Biochemist: The target is a nucleotidyltransferase domain-containing protein from Sulfurimonas: MAKIDKIKKIIHNINEIEFAYLFGSYAKNTQTDKSDIDIAVHVKEEYNNFDTKLKIHHKLEINLHKDIDLIILNNAKNFDLLEDIFNEGIILQDAKDDERILFELAKEHEIQDYKIFKRMLDVA

The starting binder is a nanobody: EVQLQASGGGLVQAGGSLRLSCAASGSFDDIEQYAWYRQSPGKERELVAKSAGDRTASADSVKGRFTISNDAAKNTVDLQMNSLKPEDTAVYYCNAKVIRDTPGLVRAYLVWGQGTQVTVSS

A model of the two together, with the target as the first chain:
Amino acid sequence: MAKIDKIKKIIHNINEIEFAYLFGSYAKNTQTDKSDIDIAVHVKEEYNNFDTKLKIHHKLEINLHKDIDLIILNNAKNFDLLEDIFNEGIILQDAKDDERILFELAKEHEIQDYKIFKRMLDVA
Amino acid sequence: EVQLQASGGGLVQAGGSLRLSCAASGSFDDIEQYAWYRQSPGKERELVAKSAGDRTASADSVKGRFTISNDAAKNTVDLQMNSLKPEDTAVYYCNAKVIRDTPGLVRAYLVWGQGTQVTVSS
């Protein structure tokens, strides 16, 4: 589809981004014309700051002419959301080396610890 | 529809080796990545290893002992398990993240294989 290819091209031109996913309604083909485009990015650590998030968000909005919901993955702790991104997200750009697969492996272990912790609180 | 079949489980003594295999069949959407998980009785399922193209990663608990590899020509992903310990005893599951890419529709979805039992005796 031309829309996903357009998003990929925009992402590819942003040097701060290591890897990125499309998620949410646009990745599931359940979007309406009012839906935000949900994009998650992992940035080079030297660019892991709020100014970079604003810059990326603005570039996406002006090129896509849509409201963008942008998630910075580097320190993300919404584990339900991360699980959805990993399972059903469309890769917009992969990392040059193993960074994405290592990130996913580490986060899946954090998700598992979170689920165990949550279950222990419910039993207590 | 992609279907996964896992095989290669069994009983082995501590220090031994096993090789698990997961074969993909059916309609060929693109398989983006494979993973092996395991679940011991009374514990949560855990990710053991993941493979995407020529990239691989293994959990710290099995690093240096387990190696994931794929054969694109055969559409299989294997888990070579060496230096097995009793704590590696579990049901092992493979899954795949599959991309359907048709004009106007791109989707990702997970497919799970049935488990294969690995038992490591002391």

Where do they meet?

Structural biologist: Every structure and binding effect here is computed, not measured. Numbering runs sequentially along each chain. The binder's CDR1, CDR2 and framework face a target helix bearing Arg100, Glu104 and Glu108, and CDR2 also reaches an acidic loop, Asp94 to Asp98. CDR3 lies across target Asn29 and Phe86 to Ile90.

Biochemist: Is it neutral to give the binder glutamine in place of Glu32, aspartate in place of Gly104 and tyrosine in place of Arg107?

Structural biologist: No, it's predicted to be beneficial, and all three carry forward. Gln32 in CDR1 still packs against target Ile91 and adds a backbone hydrogen bond there, something an amide can donate and a carboxylate cannot. In CDR3, Tyr107 rests on target Lys28 and Asn29, which arginine only grazed, while Asp104 makes no lasting contact. The credit can't be divided.

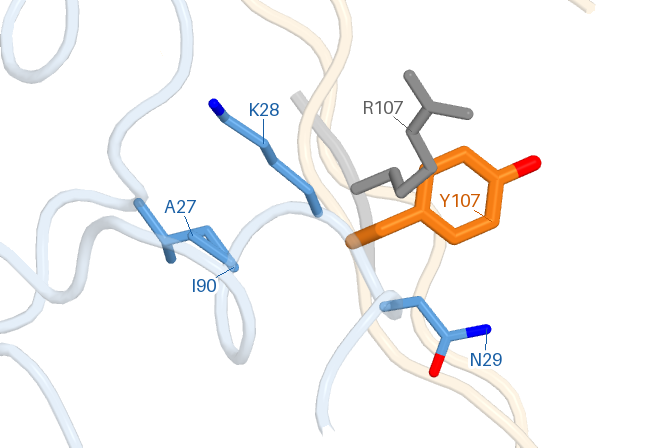
Tyrosine in place of Arg107 near target Lys28 and Asn29, with the old side chain gray, the new one orange and target residues blue. The close-ups each come from a single predicted structure, whose polar contacts are dashed; the text goes by what most predictions agree on, which may be fewer bonds.

Biochemist: What happens to affinity with tyrosine in place of Gln33 and leucine in place of Val106?

Structural biologist: Predicted affinity falls sharply. Gln33 hydrogen-bonds to target Arg100 and Glu104; tyrosine trades both for the backbone of target Phe86. Binder Lys50 also loses its salt bridge to target Glu108. Leu106 keeps target Ile4 and adds Ile90, so I suspect the disturbed polar network.

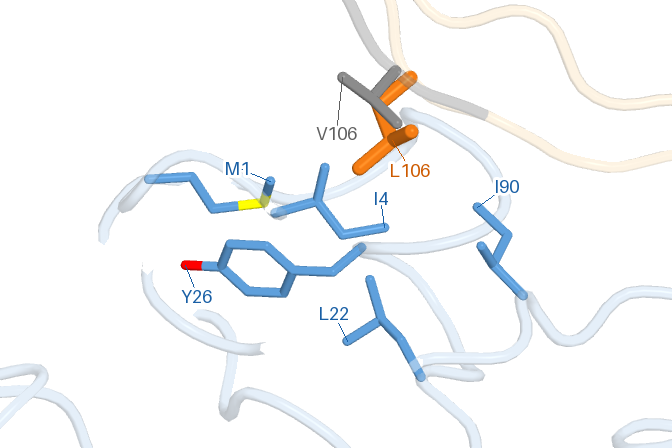
Leucine in place of Val106, near target Ile4 and Ile90.

Biochemist: Is a variant with glutamate in place of Gln33 and threonine in place of Tyr107 worth synthesizing for tighter binding?

Structural biologist: No, it's predicted to bind worse. Glu33 forms a salt bridge with target Arg100 but brings negative charge close to target Glu104, whereas neutral glutamine can partner both. The smaller Thr107 hardly reaches target Lys28 and Asn29. Either swap could be responsible.

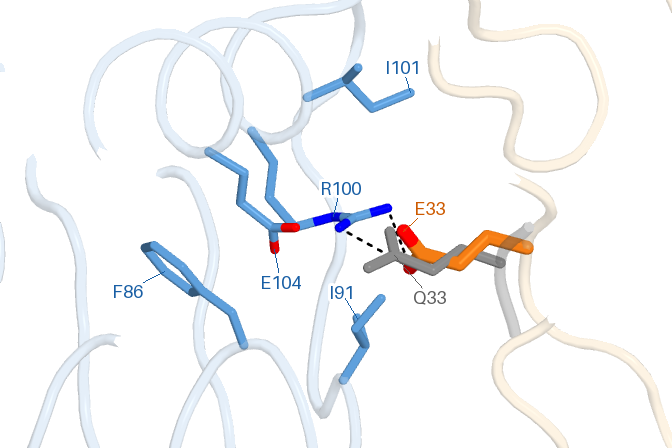
Glutamate in place of Gln33, near target Arg100 and Glu104.

Biochemist: If the binder carried glutamate in place of Asp30, would binding get stronger?

Structural biologist: Yes, in the prediction, so Glu30 joins the best design so far. Neither side chain at this CDR1 position touches the target steadily. Binder Asp101 gains a hydrogen bond to the backbone of target Met1, but the contacts offer no direct explanation.

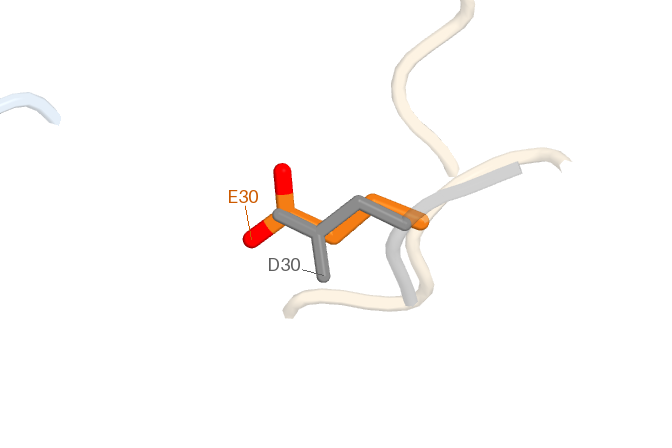
Glutamate in place of Asp30, with no target residue close enough to draw.

Biochemist: What would you anticipate from lysine in place of Arg55, methionine in place of Lys97 and methionine in place of Thr102?

Structural biologist: A large decline in predicted binding. Lys97 in CDR3 hydrogen-bonds to the backbone of target Phe86 and Gly89; methionine's side chain has no donor and simply leans on target Asn87. Lys55 keeps most of arginine's contacts, and position 102 has little contact either way. Losing Lys97 is the likeliest cause, though it isn't isolated.

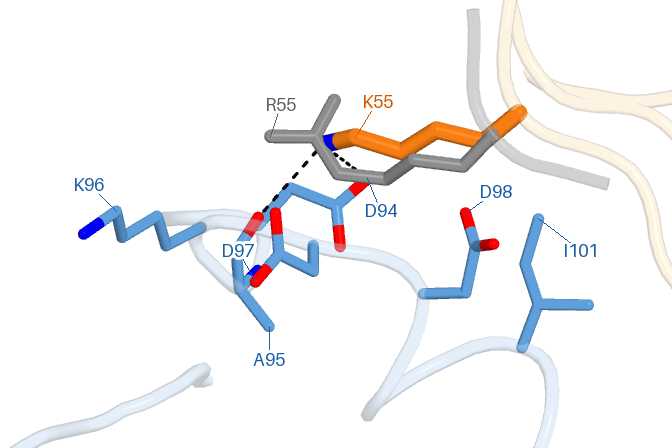
Lysine in place of Arg55, beside target Asp94 to Asp98.

Biochemist: Is lysine in place of Arg55 neutral by itself?

Structural biologist: Yes, it's computed to be about neutral, and arginine stays. Here lysine lies against the target's acidic loop without arginine's salt bridge to Asp94 or backbone bonds to Ala95 and Asp97. Positive charge nearby may be enough. That points toward the methionines in the previous variant.

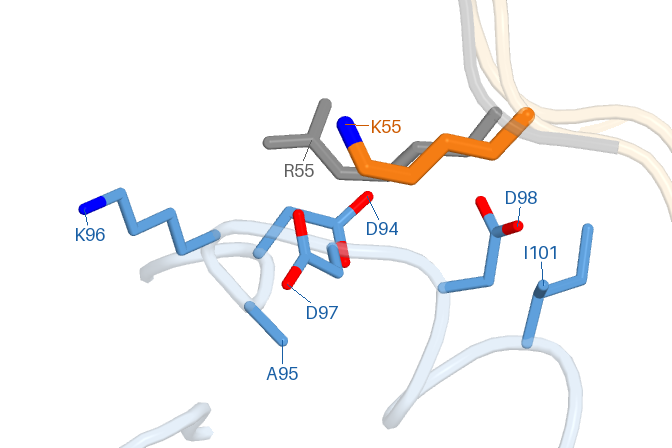
Lysine in place of Arg55, near target Asp94, Asp97 and Asp98.

Biochemist: What happens to affinity with tyrosine in place of both Arg55 and Ile99?

Structural biologist: Modelled affinity falls. Tyr55 hydrogen-bonds to the backbone of target Lys96, but loses the Asp94 salt bridge and offers the loop's aspartates no countercharge. Tyr99 packs against target Ile90 as isoleucine does, so the missing charge is the more plausible cause.

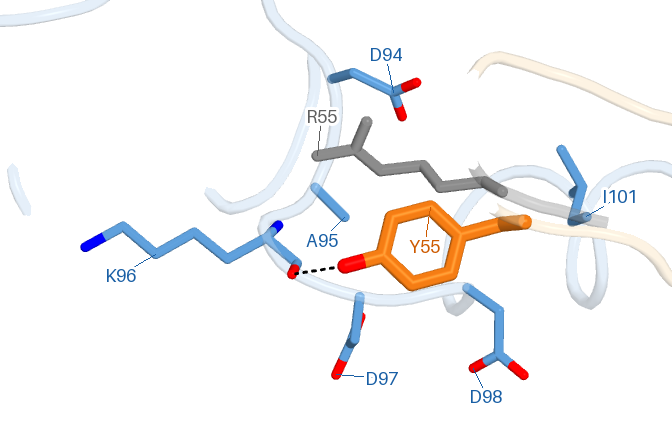
Tyrosine in place of Arg55, near target Asp94, Lys96 and Asp97.

Biochemist: Is the variant with lysine in place of Ala108 worth making?

Structural biologist: No, it's expected to bind worse. Lysine gains a salt bridge to target Glu88 and contact with Ile90, but alanine's backbone-to-backbone hydrogen bond with target Ala27 disappears. The long side chain may push CDR3 out of position, costing more than the charge pair returns.

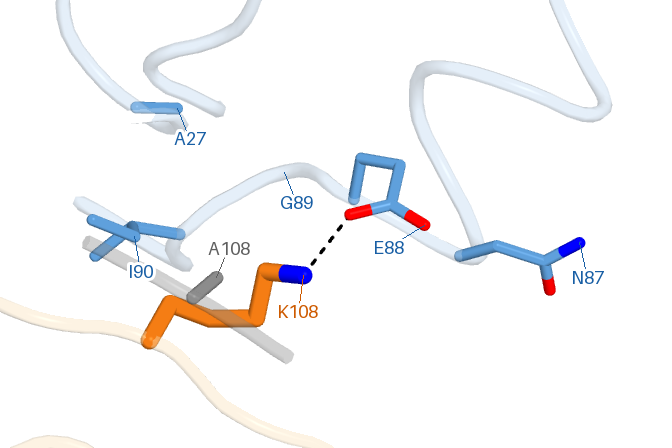
Lysine in place of Ala108, near target Ala27, Glu88 and Ile90.

Biochemist: With alanine in place of Lys50 and proline in place of the binder's Leu105, would binding strengthen?

Structural biologist: No, it's predicted to weaken instead. Lys50 in CDR2 bridges target Glu104 and Glu108 and packs against Ile101. Alanine is too short and uncharged for that, and binder Tyr37 loses its hydrogen bond to target Glu108 as well. Pro105 gains contact with target Asn29, so the lost salt bridges probably dominate.

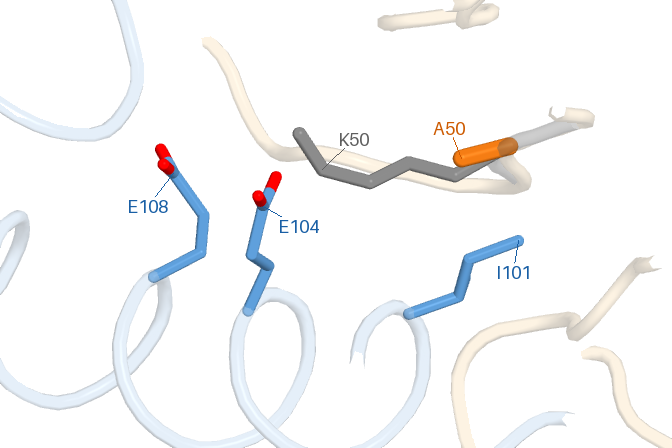
Alanine in place of Lys50, near target Ile101, Glu104 and Glu108.

Biochemist: What would you anticipate from tyrosine in place of Ser58 and threonine in place of the binder's Leu105?

Structural biologist: A predicted improvement, and both carry forward. Thr105 sits against target Asn29, which leucine only brushed; a small polar residue may suit that neighbor. Tyr58, like serine, scarcely reaches target Leu105, but nearby binder Ala57 now packs against it, and binder Thr56 gains a backbone hydrogen bond to target Asp98. Either swap could account for the gain.

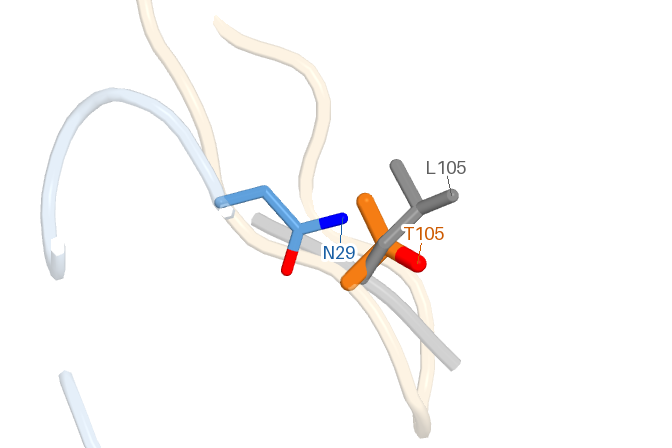
Threonine in place of the binder's Leu105, beside target Asn29.

Biochemist: Is tyrosine in place of Gln32, with proline in place of Ala52, a neutral change?

Structural biologist: No, it's predicted to be strongly detrimental. The complex is too uncertain to read new contacts from. Tyrosine might disrupt glutamine's fit against target Ile91, or proline might distort CDR2, where alanine lies just beside target Ile101.

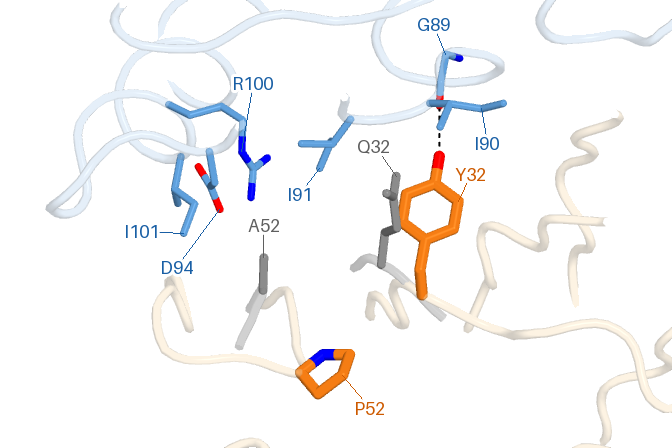
Tyrosine in place of Gln32 and proline in place of Ala52, with target Ile91, Asp94, Arg100 and Ile101.

Biochemist: What does lysine in place of Arg55 do to affinity in the current design?

Structural biologist: Predicted affinity holds steady, and arginine stays. Lysine again gives up the salt bridge and backbone bonds while remaining against target Asp97 and Asp98, which suggests those particular bonds are dispensable.

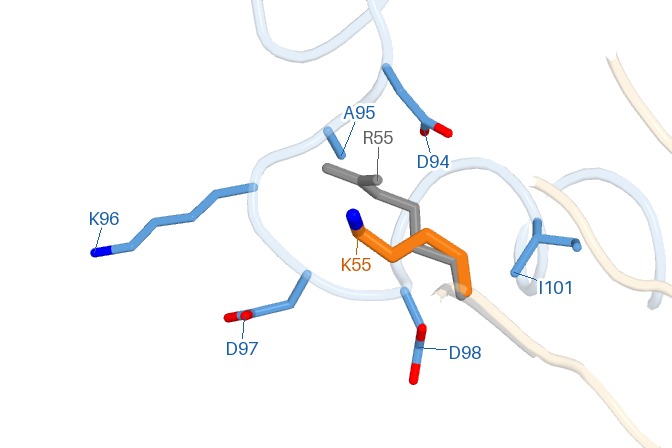
Lysine in place of Arg55, near target Asp97 and Asp98.

Biochemist: Is it worth making glutamate in place of Asp54, arginine in place of Tyr107 and glycine in place of Ala108?

Structural biologist: Probably not; computed binding looks unchanged, so none is kept. Position 54 only skims target Asp98 either way. Arg107 keeps target Lys28 but loses Asn29. Gly108 loses target Ile90 yet preserves the backbone bond to Ala27, consistent with that bond mattering more than side-chain contact.

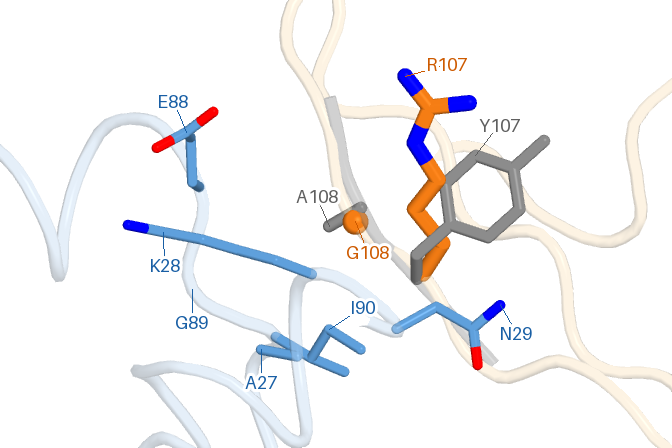
Arginine in place of Tyr107 and glycine in place of Ala108, near target Ala27, Lys28, Asn29 and Ile90.

Biochemist: Would phenylalanine in place of Tyr107 strengthen binding?

Structural biologist: No, predicted binding stays about the same, and tyrosine remains. Both rings lie against target Lys28 and Asn29, so the hydroxyl seems to add little.

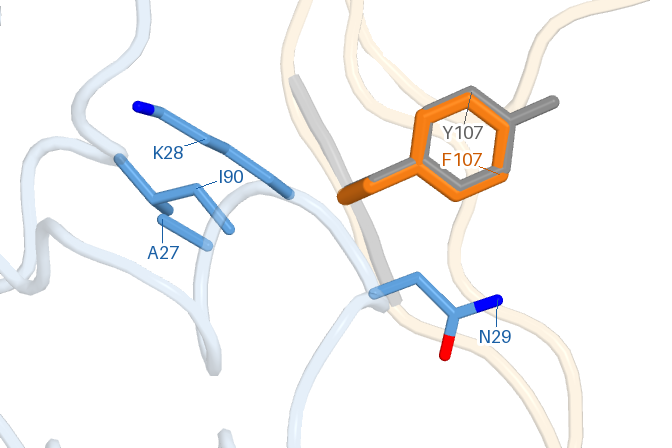
Phenylalanine in place of Tyr107, beside target Lys28 and Asn29.

Biochemist: What would you anticipate from tyrosine in place of Arg55 and isoleucine in place of Val106?

Structural biologist: A steep predicted decline. Tyr55 again exchanges the salt bridge to target Asp94 for a backbone bond to Lys96, and binder Thr56 loses target Asp98. Ile106 keeps target Ile4 and adds Met1. The lost charge is suspect, but both variants that enlarge Val106 also fare badly, so bulk there could contribute.

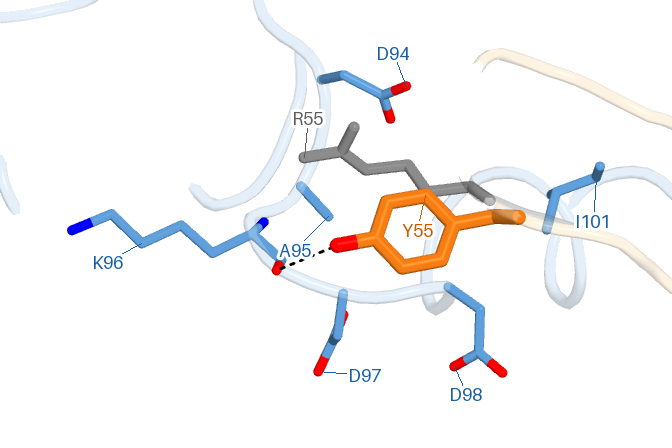
Tyrosine in place of Arg55, beside target Asp94 to Asp98.

Biochemist: Is proline in place of Ala52, with valine in place of Ala59, neutral?

Structural biologist: No, it's modelled as strongly detrimental. Pro52 presses against target Ile101, while binder Lys50 loses that contact and binder Arg55 loses its bond to target Ala95. Position 59 stays marginal. Proline appears in two large declines, so its rigid ring probably misshapes CDR2, though it never appears alone.

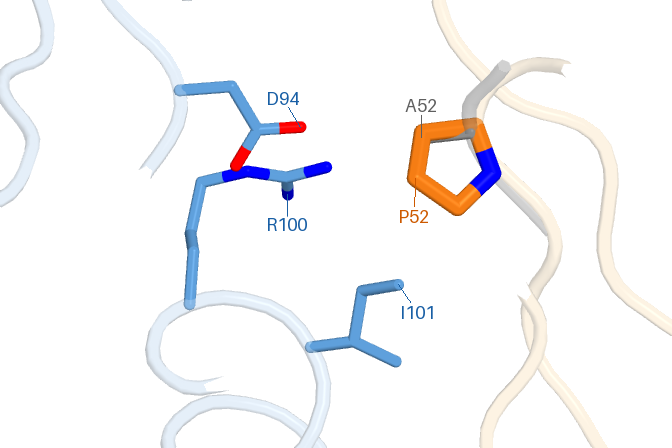
Proline in place of Ala52, near target Asp94, Arg100 and Ile101.

Biochemist: Which design is best overall?

Structural biologist: The one with Glu30, Gln32, Tyr58, Asp104, Thr105 and Tyr107: EVQLQASGGGLVQAGGSLRLSCAASGSFDEIQQYAWYRQSPGKERELVAKSAGDRTAYADSVKGRFTISNDAAKNTVDLQMNSLKPEDTAVYYCNAKVIRDTPDTVYAYLVWGQGTQVTVSS

It is predicted to bind far better than the start, with a confidently modelled interface.

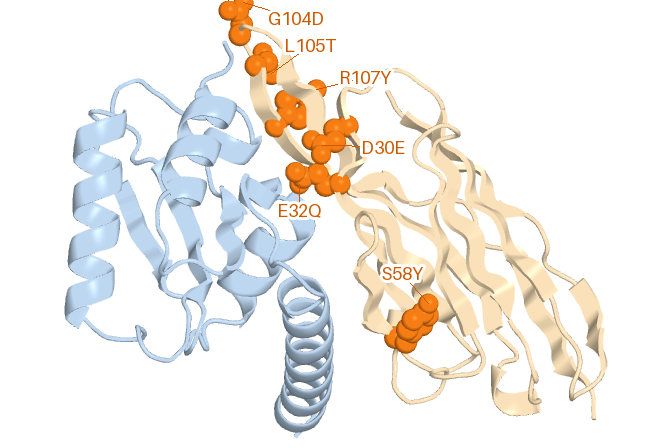
The final complex, with the target pale blue, the binder pale orange and side chains that differ from the start as orange spheres.

Biochemist: So what does this target want from a binder?

Structural biologist: The predictions favor positive charge facing its acidic patches: binder Lys50 at target Glu104 and Glu108, and arginine or lysine at binder position 55 by the Asp94 loop. They favor neutral Gln33 between target Arg100 and Glu104, and donors for target backbone, with Gln32 at Ile91 and Lys97 at Phe86 and Gly89. In CDR3 they favor a small residue at 108 that preserves the bond to target Ala27, with Thr105 and either aromatic ring tried at 107 against target Asn29, though arginine at 107 seems tolerable.

They disfavor lysine at binder position 108. On weaker evidence, from combined swaps, they also disfavor proline at 52, tyrosine or glutamate at 33, larger residues at 106, and removing the positive charge at 50, 55 or 97.